The target is the bacterial penicillinase repressor.

Target sequence: MKEGTVTLSRLELEVMRPLWTLGKATVREVLEALPEDRRPEYTTVQTIIYRLEAKGAVTRVKKVGNAHVFAPAITQKSTVGTLVEELLRRLGGTPEPVMAHLVESGKIGLKELRQLEAMIQDAKGSRKK

Starting binder: SIEEALEYMERVFAGPEEEMEELLEEFARAKSKATGVSEEEIKEISRMSFSIAKQIYLLARDEGDEELMKLIALLMAALWIEAEEGSQ

Structure prediction before any mutation:
Amino acid sequence: MKEGTVTLSRLELEVMRPLWTLGKATVREVLEALPEDRRPEYTTVQTIIYRLEAKGAVTRVKKVGNAHVFAPAITQKSTVGTLVEELLRRLGGTPEPVMAHLVESGKIGLKELRQLEAMIQDAKGSRKK
Amino acid sequence: SIEEALEYMERVFAGPEEEMEELLEEFARAKSKATGVSEEEIKEISRMSFSIAKQIYLLARDEGDEELMKLIALLMAALWIEAEEGSQ
Repeated sequence: MKEGTVTLSRLELEVMRPLWTLGKATVREVLEALPEDRRPEYTTVQTIIYRLEAKGAVTRVKKVGNAHVFAPAITQKSTVGTLVEELLRRLGGTPEPVMAHLVESGKIGLKELRQLEAMIQDAKGSRKK
Repeated sequence: SIEEALEYMERVFAGPEEEMEELLEEFARAKSKATGVSEEEIKEISRMSFSIAKQIYLLARDEGDEELMKLIALLMAALWIEAEEGSQ
């Protein structure tokens, strides 16, 4: 795990997505941007936003009336990098044989392999035949 | 086949949570047979991995990064095939 990495749960990431899309938002605006079929209660979204603030993932940028406006304090790109790193760590004893099969079978080309290398810089680096 | 598994992963990642649950049940059953670890433990661990993969996929879609979408789906499809064929 890298120093300074923010670890976000699935629900926290779901709240971050509308924040990145909107740029800044109140709790209400985030709530209304979530899918209706899985929309949490307002107080649940509020609690998640405060947890994200405590983790340094969002920050308060202004207050309009009684509503605080929050903005993401981490970028989507850095979060994707962290998620890829975490995924590869969880797959640590499994992904390498699988990736070798993909390369050997021709299912992954050089371009895809280079992208995987960027994602897997802690794993192995690339192999090319 | 890897192509069938890739299509399945993309459908699950773009689809409702019911499809993710179905995938996790199938994966846990196959992996449990291969490793002897309980289905319940495997399902719990695997939920996190597939959930993270889905979040990467959806974030890539938000940015229009079709190459990352394919790459993450391919990685998980390969994991799926390995579980179906047994531990390798």

Every structure and binding effect described here is a computer prediction, not a measurement.

In the binder's third helix, L59 touches the target's R17, W20, Q76 and V80, with a backbone hydrogen bond to Q76. In its fourth, L75 meets the target's L91. Do L59->A and L75->F make the binder less effective?

Result: Yes, far less effective in the prediction, with no dependable placement on the target. Alanine may leave a gap and phenylalanine may crowd its neighbors, but this step cannot separate the two.

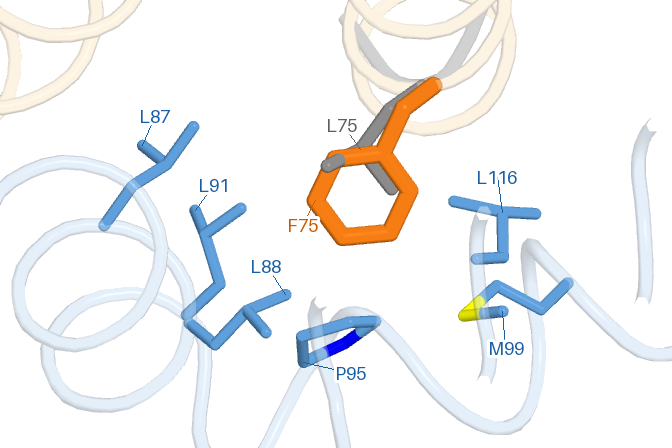
L75->F overlaid on the earlier design's pose near target L87, L88 and L91, with the old side chain gray, the new one orange and target residues blue. These views use one predicted model apiece and draw its polar contacts as dashes; only those that persist from model to model count as bonds in the text.

The binder's I72, in helix 4, rests against the target's L87. Would I72->L impair recognition?

Result: Yes, predicted recognition suffers and the binding position becomes uncertain. Both side chains are equally large and greasy, so their branching may matter here.

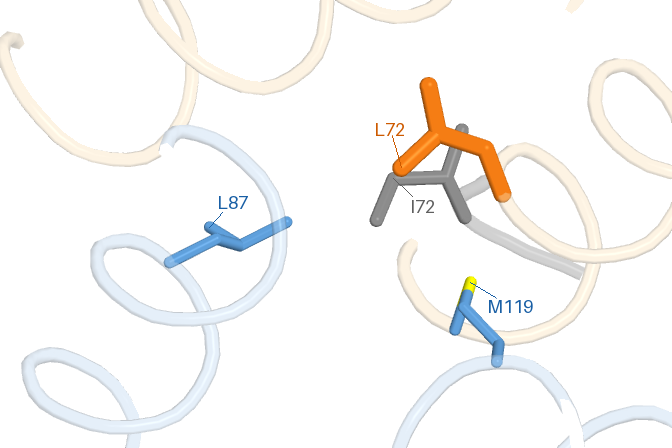
I72->L beside target L87 and M119.

D62, in binder helix 3, forms a salt bridge with the target's R17. Is D62->E predicted to improve on the running best?

Result: No, it is a setback, and no reliable complex emerges. The charge is preserved, so the extra carbon perhaps carries it out of position.

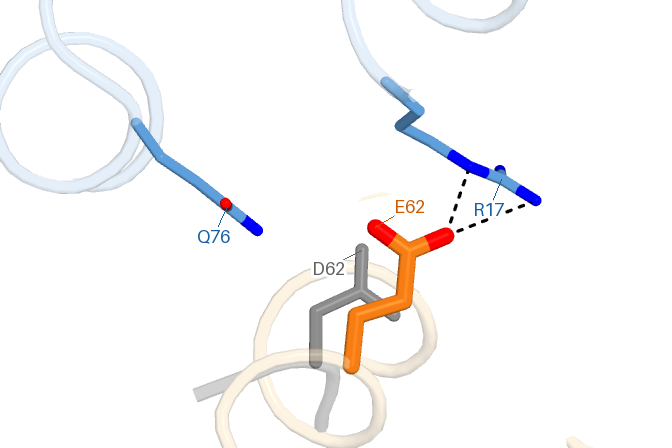
D62->E with target R17 and Q76.

Back at the binder's L75, which contacts the target's L91, does L75->D make a weaker binder?

Result: Yes, much weaker by prediction, with no clear docking position. Burying a carboxylate among target leucines probably costs too much lost hydration.

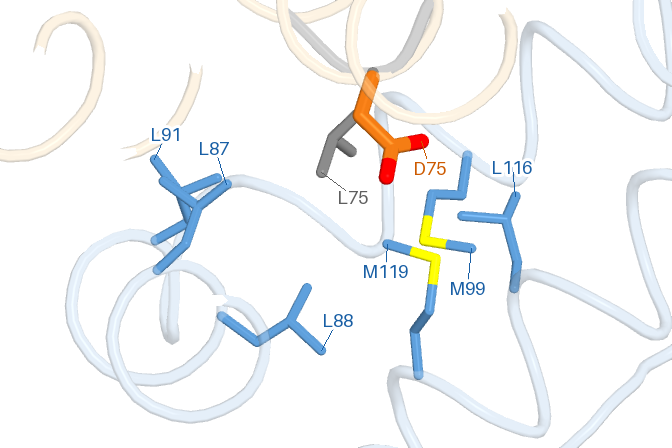
L75->D superimposed on the earlier pose, among target L87, L88, L91 and M99.

The binder's A53, in helix 3, grazes the target's L87, while its E82, in helix 4, lies against the target's V98. Do A53->L and E82->K reduce its effectiveness?

Result: Yes, the predicted loss is large, and the model cannot place the binder reliably. Added bulk, the reversed charge or both could be responsible.

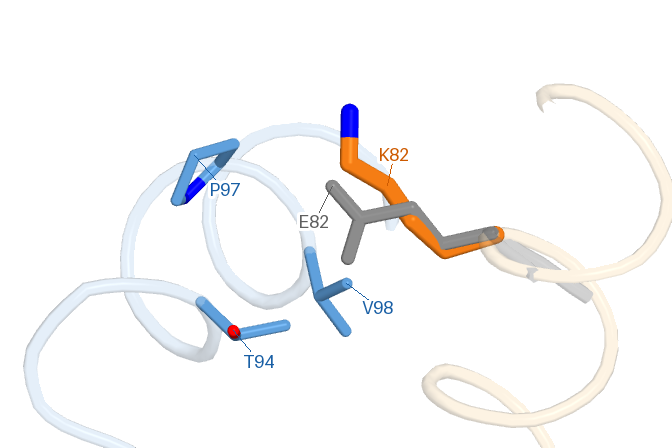
E82->K set onto the earlier pose near target T94, P97 and V98.

The binder's L59 sits among the target's R17, W20, Q76 and V80. L59->N would impair recognition: true or false?

Result: True, computed recognition falls sharply and the pose is uncertain. Asparagine is close to leucine in size but polar, suggesting that this site wants a hydrophobic group.

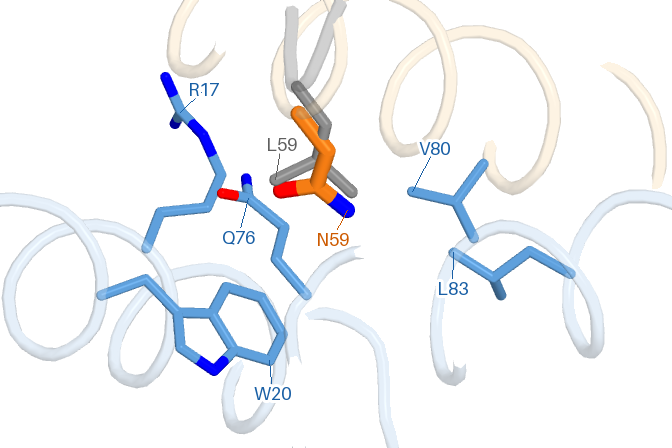
L59->N amid target R17, W20, Q76 and V80.

In binder helix 4, L68 touches the target's M119 and E82 its V98. Are L68->I and E82->Q together an improvement?

Result: No, the pair is predicted to do worse and yields no trustworthy complex. One edit changes shape and the other removes a charge, and either could matter.

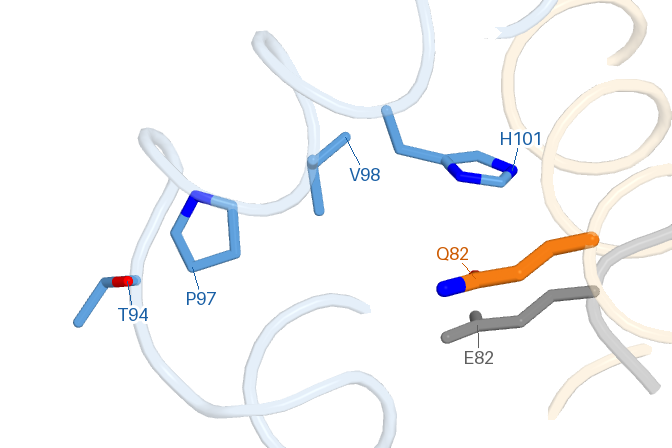
E82->Q near target P97, V98 and H101.

Along the same helix, L74 meets the target's I108 and M76 its L87. Do L74->I and M76->G weaken the binder?

Result: No, predicted binding is about equivalent, and the running best stays. I74 touches the target's M99 and E112, while G76 makes no lasting contact. The binder's L75 replaces its I72 against the target's L87, perhaps compensating.

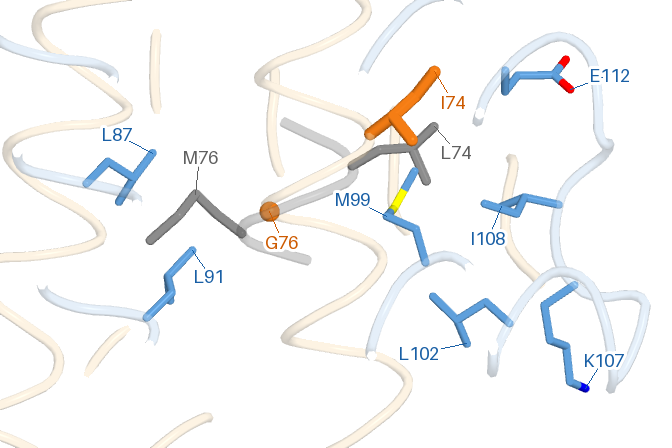
L74->I and M76->G with target L87, M99, I108 and E112.

M48, in binder helix 3, leans on the target's R90. Does M48->K make the binder less effective?

Result: No, it is predicted to be more effective and becomes the running best. K48 still touches R90, bringing like charges together, so the local contacts do not explain the gain. Elsewhere, the binder's L75 picks up the target's L102, and its A78 shifts from L102 to the target's K107.

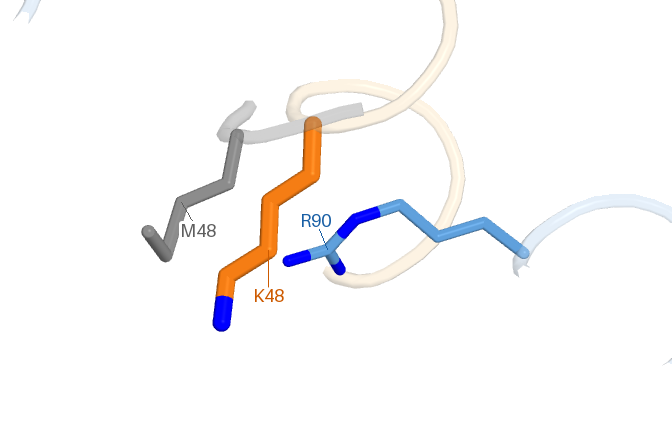
M48->K next to target R90.

The new K48 adjoins the target's R90, and the binder's I52, one turn along, covers the target's L83, E86, L87 and R90. Would K48->R and I52->R impair recognition?

Result: Yes, severely in the prediction, leaving no credible pose. Arginine at 52 seems a poor match for two leucines and another arginine, though neither edit is tested alone.

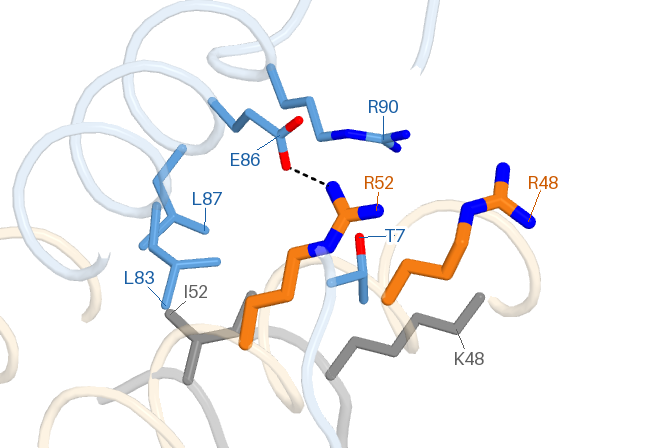
K48->R and I52->R facing target L83, E86, L87 and R90.

The binder's E63, in helix 3, touches the target's Q76, and its L71, in helix 4, touches the target's E112, Q115 and L116. Do E63->M and L71->R improve on the running best?

Result: Yes, a predicted improvement, and both edits are carried forward with K48. M63 spans the target's Q76 and K77. R71 lies along the target's Q115 and M119, hydrogen bonds to Q115 and forms a salt bridge with D122. The binder's L68 also gains the target's V80, while its L59 loses Q76. Arginine plausibly suits this partly polar patch, but the credit belongs to the pair.

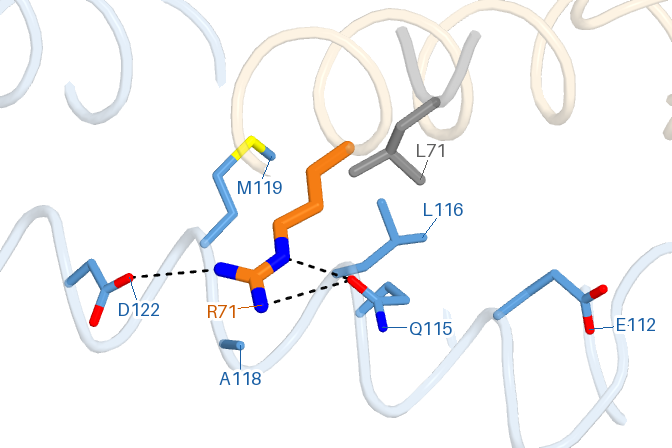
L71->R alongside target Q115, M119 and D122.

In binder helix 3, S49 only brushes the target's L87, R90 and L91, while M63 contacts its Q76 and K77. Do S49->M and M63->Y make a weaker binder?

Result: Yes, the model expects weaker binding. M49 settles against the target's L87 and L91, and Y63 adds its V80, which the binder's L68 loses. The larger side chains may simply displace existing packing.

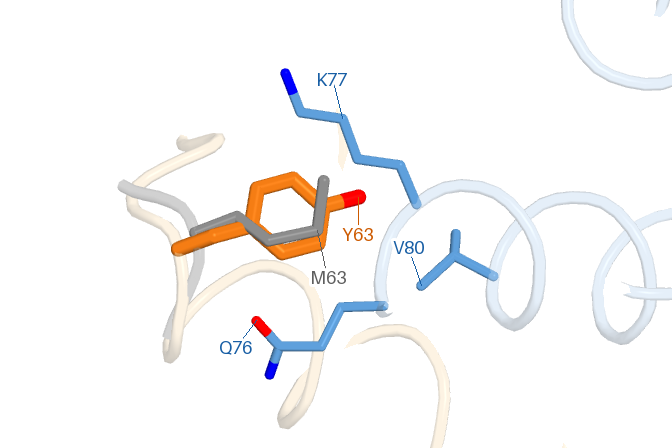
M63->Y with target Q76, K77 and V80.

In binder helix 4, M76 touches the target's L87, and E82 now hydrogen bonds to its H101. Do M76->W and E82->Y leave the binder less effective?

Result: No, about equally effective by prediction, so neither is kept. W76 covers the target's L87 and L91, and Y82 its V98, H101 and L102. The binder's L68, I72 and L75 each lose a partner, which may offset the gains.

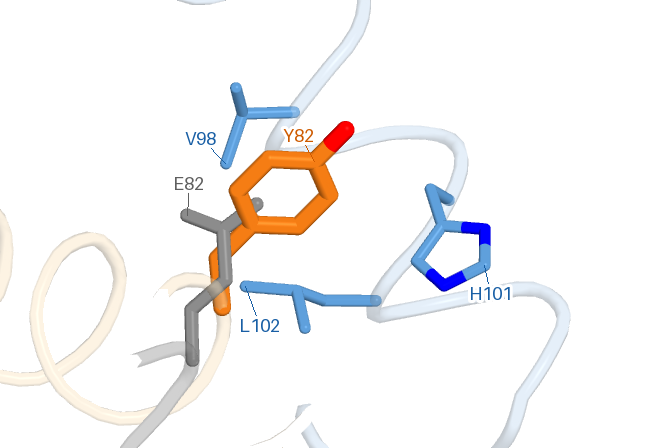
E82->Y against target V98, H101 and L102.

The binder's I56, in helix 3, nestles against the target's L83 and V84, and its E82 bonds to the target's H101. I56->M with E82->D would impair recognition: true?

Result: True, modelled recognition declines. M56 extends to the target's L87, but the shorter D82 scarcely reaches H101. The binder's L68 and I72 lose the target's V80 and M119 respectively, so the cause may be spread out.

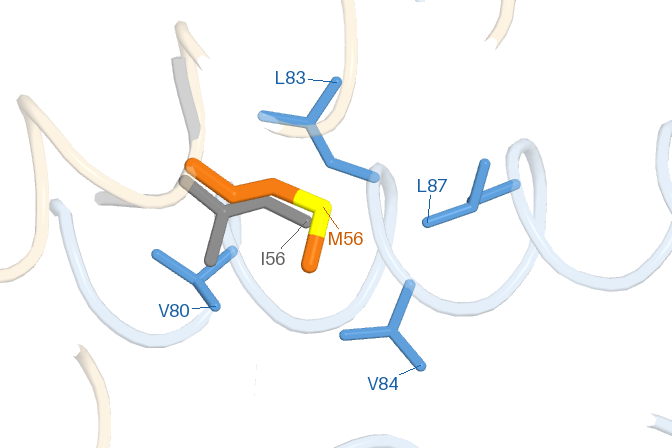
I56->M near target L83, V84 and L87.

The binder's Q55, in helix 3, contacts the target's L13, while its A78, in helix 4, skims the target's L102 and I108. Are Q55->L and A78->Y an improvement?

Result: No, a large predicted setback. L55 keeps L13, and Y78 presses against the target's L102, K107 and I108. Nearby, the binder's L74 loses the target's E112 and L116, hinting that the ring pushes the helix aside, although the edit at 55 may contribute.

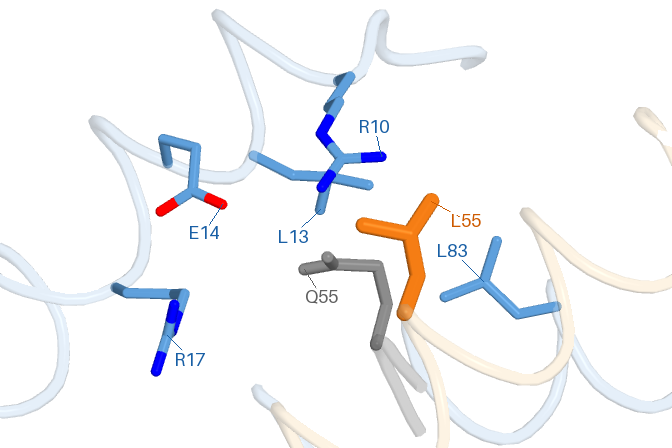
Q55->L among target R10, L13, E14 and R17.

L79, in binder helix 4, meets the target's L91. Does L79->V weaken binding?

Result: No, it is computed to be roughly equivalent and is not adopted. V79 still reaches L91, so a smaller hydrophobic group apparently suffices.

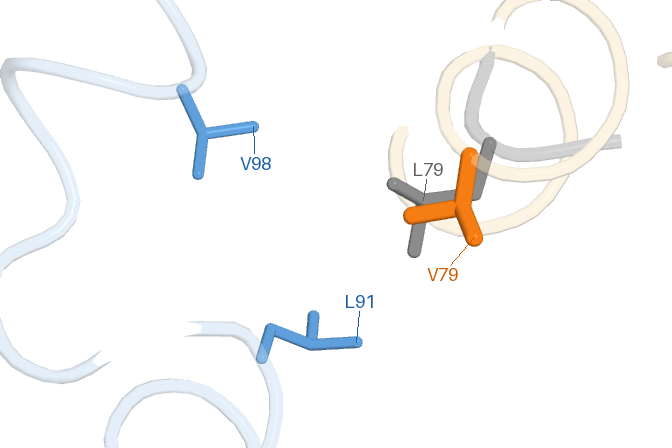
L79->V beside target L91 and V98.

In binder helix 3, L58 lies along the target's R17, and M63 along its Q76 and K77. Do L58->W and M63->Q make the binder less effective?

Result: Yes, less effective in the prediction. W58 finds no partner beyond R17. Q63 hydrogen bonds to Q76 but gives up K77, and the binder's L68 loses the target's V80. The new bond may not repay the lost packing.

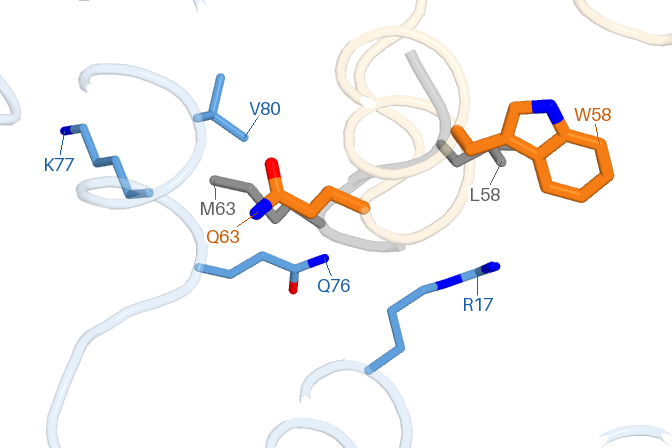
L58->W and M63->Q with target R17, Q76 and K77.

The binder's L59 touches the target's R17, W20 and V80, and its R61 sits near the like-charged R17. Would L59->V and R61->M impair recognition?

Result: No, predicted recognition holds about steady, and the running best is unchanged. V59 keeps those partners and adds the target's Q76, while M61 has no consistent contact. Valine fits the idea that 59 needs hydrophobic character, though relief of repulsion at 61 could mask a cost.

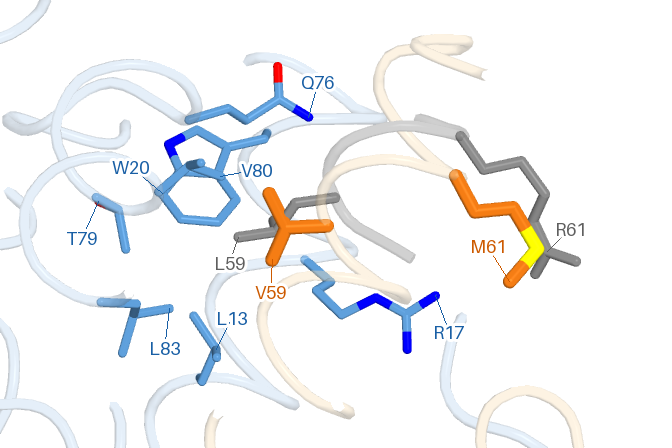
L59->V and R61->M near target R17, W20, Q76 and V80.

The binder's E82 hydrogen bonds to the target's H101. Is E82->Q alone an improvement?

Result: No, the prediction is roughly equal, so E82 stays. Q82 loses the bond and only grazes the target's V98, suggesting that the bond contributes little. This casts suspicion on L68->I in the earlier pairing, although the background differs.

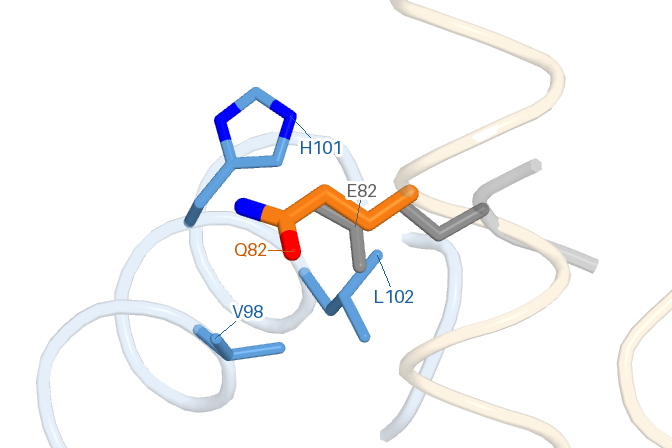
E82->Q by target V98, H101 and L102.

The best design overall carries M48->K, E63->M and L71->R. It is predicted to be far better than the start, with a confidently modelled interface.

Final binder: SIEEALEYMERVFAGPEEEMEELLEEFARAKSKATGVSEEEIKEISRKSFSIAKQIYLLARDMGDEELMKRIALLMAALWIEAEEGSQ

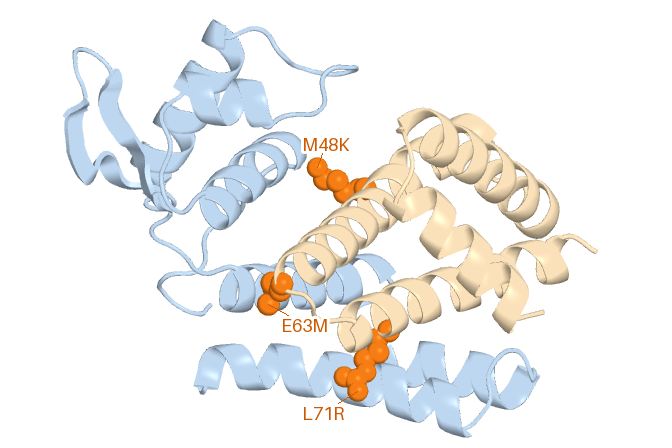
The whole final complex, with the target pale blue, the binder pale orange and side chains that differ from the start as orange spheres.

The predictions favor a hydrophobic face on binder helices 3 and 4. I52 and I56 cover the target's patch around L83, L59 meets its W20 and V80, L68 and I72 meet its M119, and L75 meets its L91 and L116. Around that face, they favor a short acid at binder position 62 for the target's R17, lysine at 48, and methionine at 63 together with an arginine at 71 that reaches the target's Q115 and D122.

Binder positions 76, 79 and 82 look more forgiving. The predictions argue against polar or charged replacements at 59 and 75, and for caution even with I72->L or D62->E. Added bulk at 49, 53, 58, 63 or 78 appears only in losing pairs: against this target, extra contacts alone do not predict a better binder.